User: A binder has to replace the water on a surface that mixes greasy side chains with charged ones, covering the first kind without stranding the second. How does that work out for an Hpt domain-containing protein from Victivallis and a 93-residue minibinder?

The target, possibly one domain of the full protein: MKEMIVAYIRDNMGLDEEFAGELIDDYRSTITEYIGKAHAAIEASDAAEMRRIGHTIKGFSANIGAEPVRVLGLKLQEAGEAGDVAAGSGLVEEIEGAISAL

The starting binder: DEERLERRLRKLIDYLEDIYEQLRRIIDSGNEEDFDQFEFLAYFADAFIEQFERLAKRLDKFDKEEAKEFKKQLKKLEKALEKAEKEFEKLLD

Backbone model:
């Protein structure tokens, strides 16, 4: 995933790979924060909040070209729309795994 | 080289304009669901402005008049972004 994001930043934003590393670090930190919020929402059985967090993770990921996480964020949003809080835990674990490789 | 610097500066302008349009849509919609996205985009814009200033300084070495033109374009975008951030702060009140 990291190489995909670097290529997206280089090709679409015209930035150096060194600078891309700074953006990736900030992205990783931001998604980690939302993983924590997602865990809290799931623990509280708050499907509406889980939906909002999924929407936010999807948006952040689209802007940096992190397509695998964008898809997972969309799935988390859809699970929240369906009221399926139970599905959220597995999705959040997948998101955590994906960004840990960054 | 000078041509590569010019390409990078143009891409940064295009991306900063796209960020501004996204910020504008969030403000105009007033959708609180997108407010965290606003703060993230504003943060990225600041980082891109710093990189733009570095590249424009390097271009100044080769073509001072063109570097001045790029810096003028950046100032215009900075003012637009600053105005958008001020409008966003009012939505938070």

Reply: Every structure and binding outcome here is predicted, and none is measured. Each round is compared with the reference, the best design so far. At first that is the starting binder, which has no reliable placement on the target.

User: What does R8H+F48W do to the binder?

Reply: It ranks worse. Helix 1 gives up a dependable positive charge and helix 2 takes a larger ring, but neither design docks convincingly, so contacts cannot explain the result.

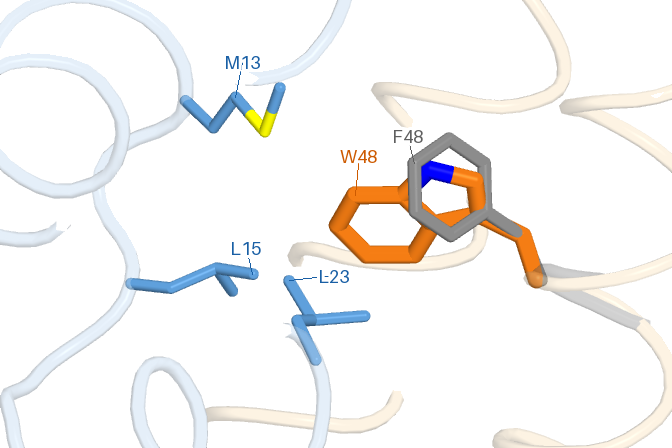
F48W near target M13, L15 and L23, with the old binder laid onto the new pose, the old side chain gray, the new one orange and target residues blue. In every panel, a dashed line is a polar contact in that particular model; a bond that most other predictions lack is treated as absent in the text.

User: And R8Q+Q22L+E33T?

Reply: This also ranks worse. It removes a charge from each of the first two helices and makes position 22 hydrophobic. The placement stays too uncertain to suggest a cause.

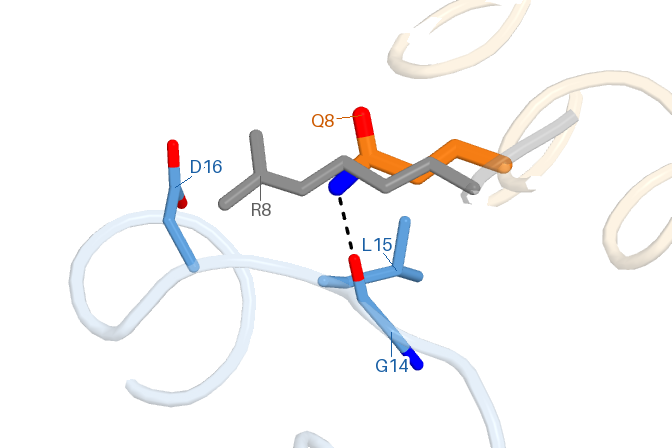
R8Q beside target G14, L15 and D16.

User: What about E33R+D34N?

Reply: The pair ranks worse, leaving the start as the reference. Neighboring acids on helix 2 become a base and a neutral amide, again without a trustworthy pose to interpret.

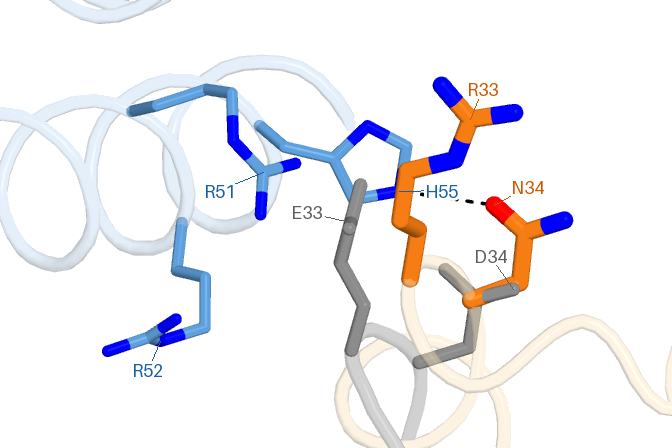
E33R+D34N near target R51, R52 and H55.

User: How does E33D+A47I+E50R fare?

Reply: It ranks far better and becomes the reference. A defined pose appears, with all three helix 2 residues engaged. Binder D33 forms a salt bridge with target R51, and binder I47 nestles against target L15, F19, E22 and L23. Binder R50 lies along target F19 and pairs with target E22. A hydrophobic anchor between complementary charges plausibly fixes the helix in place, though no single change can take the credit.

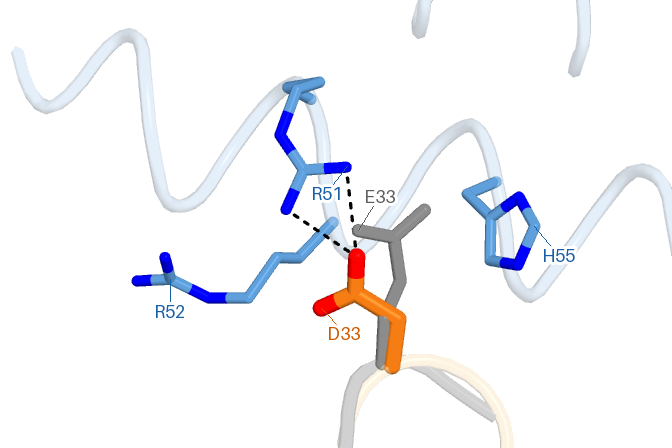
E33D with target R51, R52 and H55.

User: What comes of R25A+F44I?

Reply: The design ranks better, and both changes are kept. Position 25, on helix 1, has no lasting target contact either way. On helix 2, F44 touches target L23, N63 and I64, whereas the smaller I44 touches only L23. Binder Q37 gains a hydrogen bond to the target F60 backbone, while binder Y43 loses its bond to target E22 and binder F48 leaves target L23. Less bulk may let the helix settle differently, but the two changes are not separated.

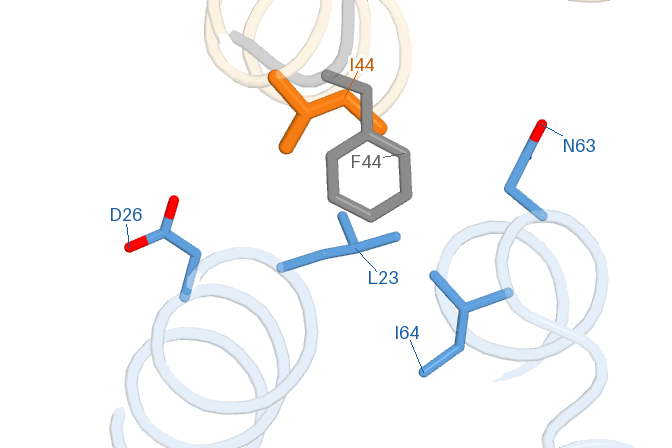
F44I among target L23, D26, N63 and I64.

User: What happens with Q37N?

Reply: That ranks worse. From helix 2, Q37 rests against target G59 and F60 and hydrogen-bonds to their backbone. Asparagine still touches both but bonds to target N63 instead. Being one carbon shorter, it probably reaches that backbone less easily.

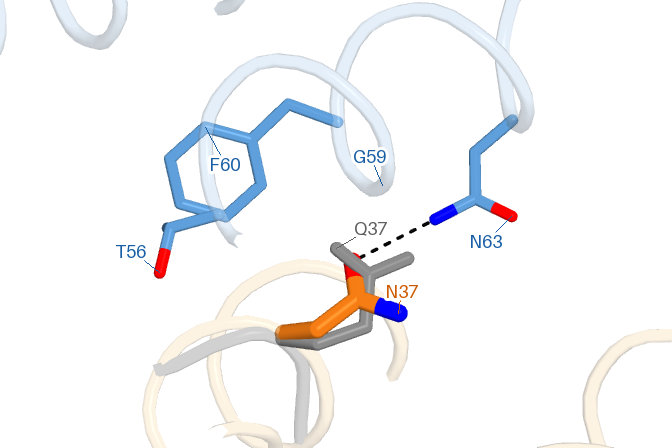
Q37N beside target T56, G59, F60 and N63.

User: And R8Y?

Reply: Tyrosine there ranks far worse. R8, on helix 1, hydrogen-bonds to the backbone of G14 in a target loop, while the ring merely leans on that glycine. Binder L12, Q37 and F40 also lose packing against target G14, F60 and T30, respectively. The loop seems to suit a long, flexible hydrogen-bond donor.

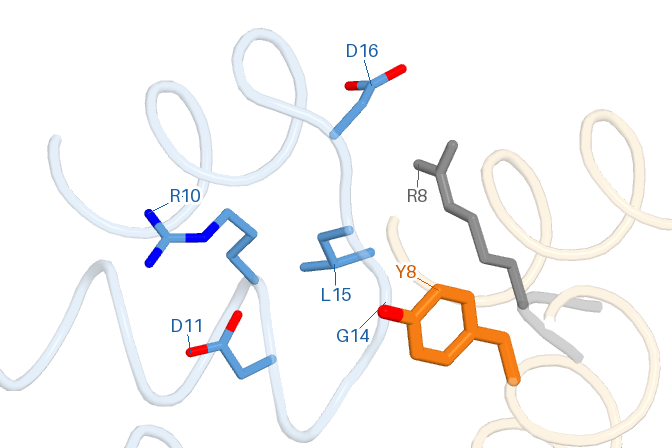
R8Y near target R10, D11, G14, L15 and D16.

User: How about I47L?

Reply: It ranks far worse. Leucine stays against target E22 and L23 but no longer meets L15 or F19. Binder Q37 and Q51 lose backbone bonds to target G59 and D16, and binder F40 parts from target T30. The two side chains are isomers, so shape is the likely reason: isoleucine branches nearer the backbone, which appears to fit this hydrophobic patch.

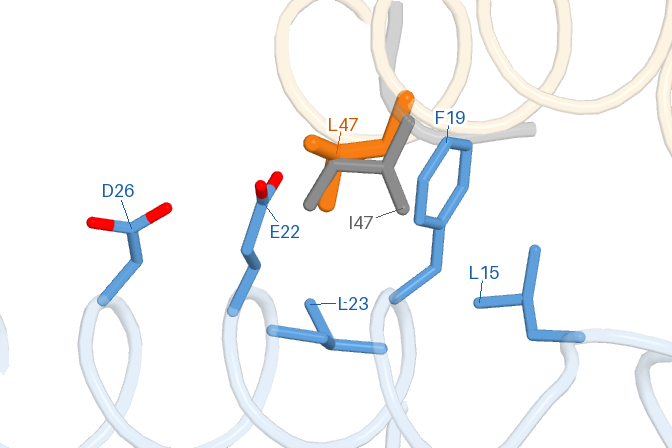
I47L with target L15, F19, E22, L23 and D26.

User: What does F48Y do?

Reply: This one ranks better and is carried forward. Either ring, on helix 2, lies against target M13 and L15, and the added hydroxyl has no evident partner, so local contacts do not explain the gain. Elsewhere, binder R8 gains a salt bridge with target D16, and binder Q37 and F40 engage target N63. Binder K11, L12 and Q22 let go of target D11, G14 and N63, respectively. A small shift of the whole interface may be responsible.

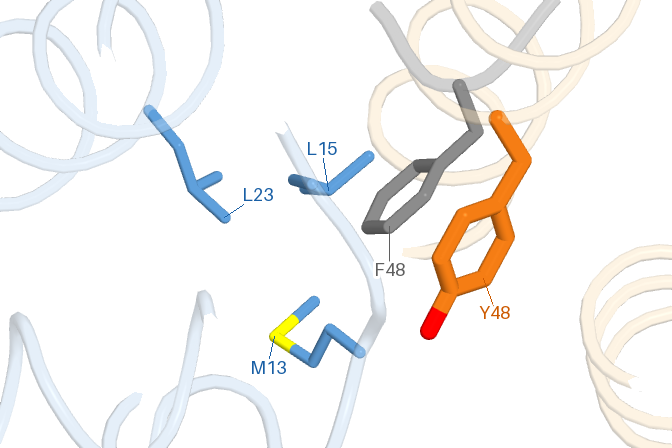
F48Y beside target M13, L15 and L23.

User: What does Q37N do on this reference?

Reply: Here it ranks about the same, and Q37 stays. Asparagine touches target G59 and F60 but lacks glutamine's hydrogen bonds to their backbone and to target N63. New packing of binder D36 against target F60, and binder F40 against target L23, may compensate. The cost of a change can depend on the surrounding design.

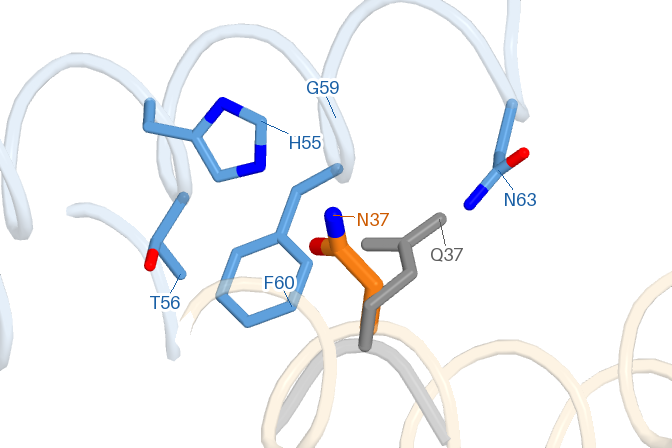
Q37N among target H55, T56, G59, F60 and N63.

User: And D63N+A84V?

Reply: The ranking is essentially unchanged, and neither is kept. Binder position 63 is in a loop and 84 is on helix 3, and neither has a persistent target contact before or after.

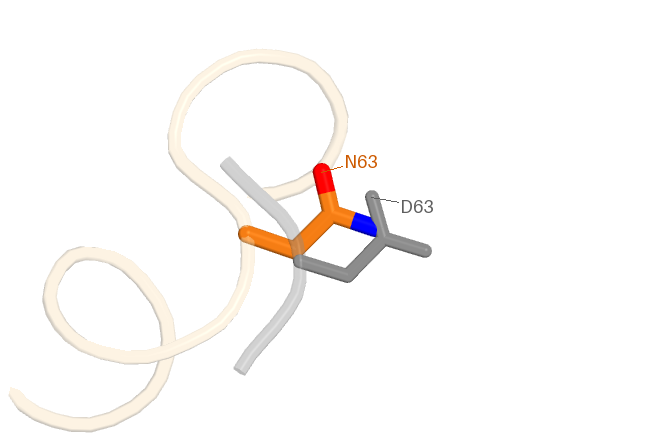
Binder D63N, with no target residue close enough to draw.

User: How does R8E+L41F turn out?

Reply: It ranks far worse. Glutamate at 8 loses the bond to the target G14 backbone and the salt bridge with target D16, as expected when an acid replaces a positive donor. On helix 2, F41 presses on target N63, which leucine only grazes. Binder F40 and Y43 gain contacts with target L23 and E22, but binder Q37 and I44 lose target N63, and binder Q51 loses a bond to target D16. The charge reversal is a plausible cause, though the added bulk could contribute.

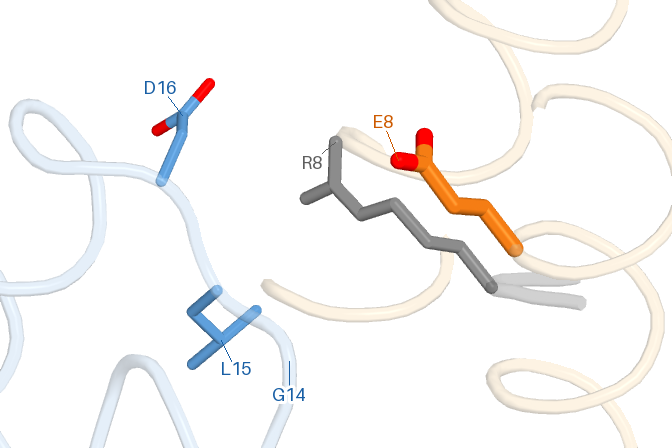
R8E near target G14, L15 and D16.

User: What about Y15H+Q51E?

Reply: Together they rank far worse. On helix 1, H15 keeps tyrosine's bond to the target N12 backbone and adds one to target M13, but stops packing against N12. On helix 2, Q51 bonds to both backbone and side chain of target D16; glutamate loses those bonds and sets a negative charge beside that acid. Binder R8 also loses target G14 and D16, and binder R54 loses target E18, although binder K11 gains a bond to target D11. Repulsion is a reasonable inference, without ruling out a cost from Y15H.

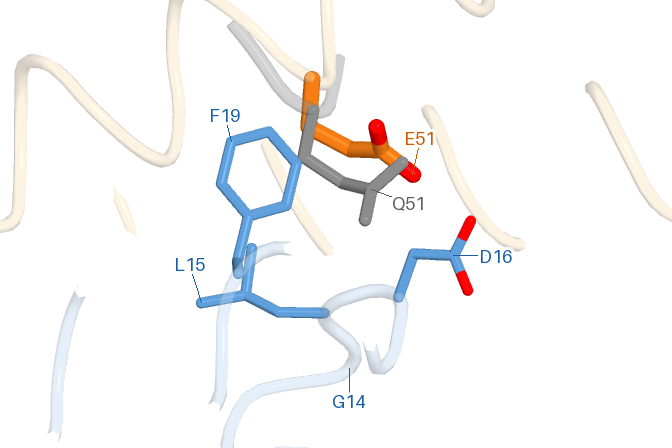
Q51E with target G14, L15, D16 and F19.

User: And S29A+Q37N+R54K?

Reply: This round ranks roughly level with the reference, which stays. Position 29, on helix 1, holds no steady contact. N37 again lacks glutamine's hydrogen bonds, while binder D36 and F40 again pick up target F60 and L23. On helix 2, K54 keeps arginine's salt bridge to target E18 and trades contact with target F19 for a bridge to D16. Either base seems tolerable there, though offsetting effects are possible.

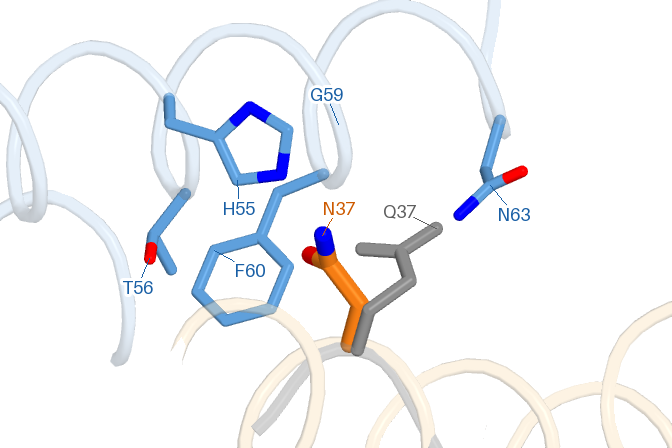
Q37N near target H55, T56, G59, F60 and N63.

User: What is the effect of L41G?

Reply: The design ranks far worse and no longer docks reliably. Leucine only brushes target N63, so that contact hardly explains the drop. Glycine favors helices poorly and removes the side chain, so it may destabilize helix 2, which carries most of the interface.

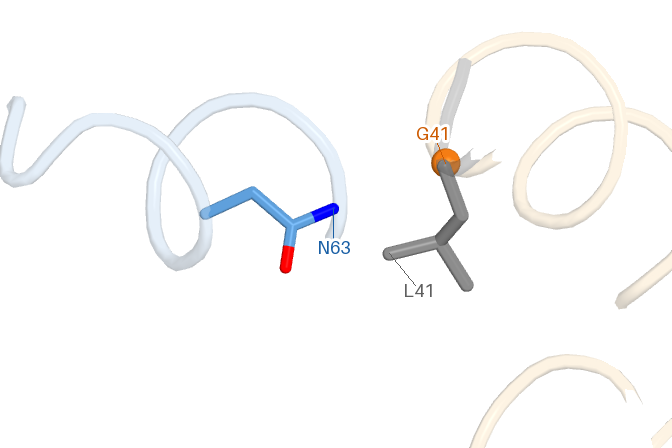
L41G beside target N63.

User: How about R8W+D33E+Q51M?

Reply: That ranks far worse, with no dependable pose. In the reference, binder R8 and Q51 bond to the target loop around D16, and binder D33 pairs with target R51. Tryptophan lacks the charge, methionine lacks the amide, and glutamate lengthens the acid. Both ends of the interface may suffer, but the blame cannot be divided.

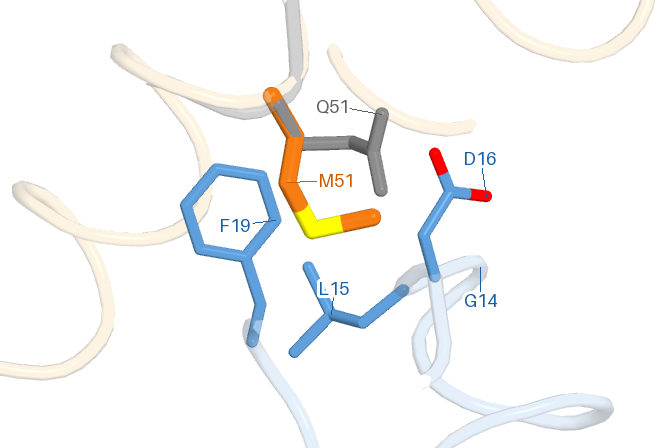
Q51M near target G14, L15, D16 and F19, with the variant laid onto the earlier design's pose.

User: What does E65K do?

Reply: It makes little difference to the ranking and is not kept. Neither residue at this helix 3 position steadily contacts the target, which probably explains why reversing the charge is tolerated.

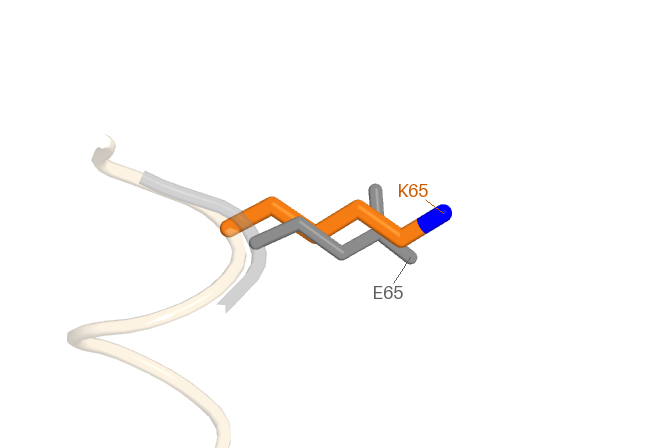
E65K, with no target residue near enough to show.

User: And F40L+L41V?

Reply: This combination ranks far worse. F40, on helix 2, sits against target F60, N63 and I64; leucine keeps F60 but exchanges the others for target T30. V41 just skims target N63, as leucine does. Binder Q22, Y43 and I44 find new contacts, but binder D36, Q37 and Y43 lose theirs with target R52, N63 and L23, respectively. The broad ring may fill this surface better, and valine's weaker preference for helices could add to the cost.

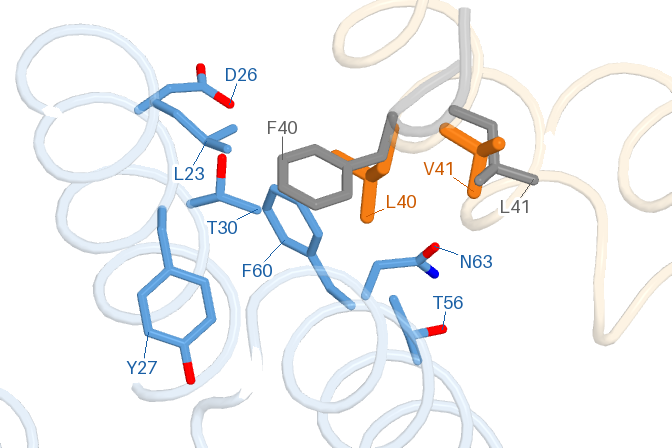
F40L+L41V among target L23, D26, Y27, T30, T56, F60 and N63.

User: What happens with Y43K?

Reply: It ranks about the same, so tyrosine stays. Y43, on helix 2, lies against target L23 and D26, whereas lysine scarcely reaches target T30 and forms no salt bridge with the nearby acids. Binder I47 gains contact with target E22. The ring appears dispensable despite being at the interface.

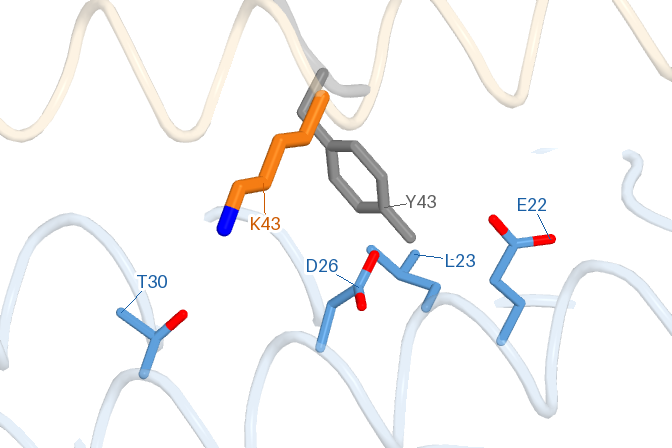
Y43K near target E22, L23, D26 and T30.

User: Which design is best overall?

Reply: The one carrying R25A+E33D+F44I+A47I+F48Y+E50R. It ranks far better than the start and has a confidently predicted interface, although whether it really binds is unknown.

Its sequence is: DEERLERRLRKLIDYLEDIYEQLRAIIDSGNEDDFDQFEFLAYIADIYIRQFERLAKRLDKFDKEEAKEFKKQLKKLEKALEKAEKEFEKLLD

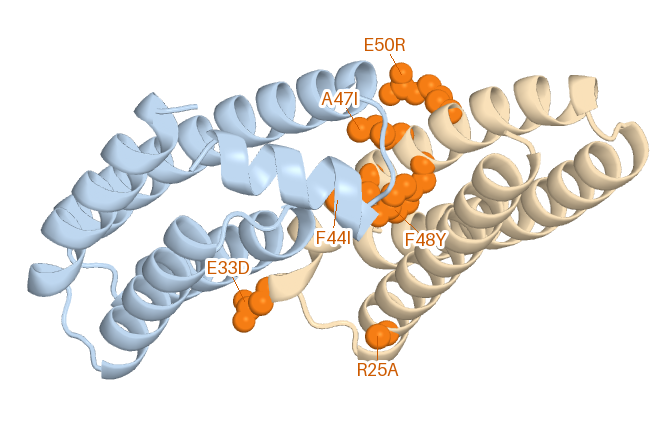
The whole final complex, with the target pale blue, the binder pale orange and side chains that differ from the start as orange spheres.

User: What does this target want from a binder?

Reply: The predictions favor a helix with a hydrophobic middle and oppositely charged ends. In the middle, they favor isoleucine at binder 47 against target L15, F19 and L23, and tyrosine at 48 against target M13 and L15, each supported by a single change. Phenylalanine at 40, facing target F60, N63 and I64, and isoleucine at 44 are supported only by combined changes.

At one end, binder acids D33, D34 and D36 meet target R51, H55 and R52. At the other, binder bases at 50 and 54 meet target E22 and E18. The target loop around G14 and D16 takes hydrogen bonds from binder R8 and the neutral amide of Q51, with binder Y15 nearby on target N12 and M13. Glutamine at binder 37 reaches the target backbone, though its advantage over asparagine depends on context, and position 43 tolerates lysine.

The predictions disfavor leucine at binder 47, tyrosine at 8 and glycine at 41, where leucine probably supports the binder's own fold. With less certainty, they also argue against shrinking binder F40 and against placing acids at 8 or 51, next to target D16.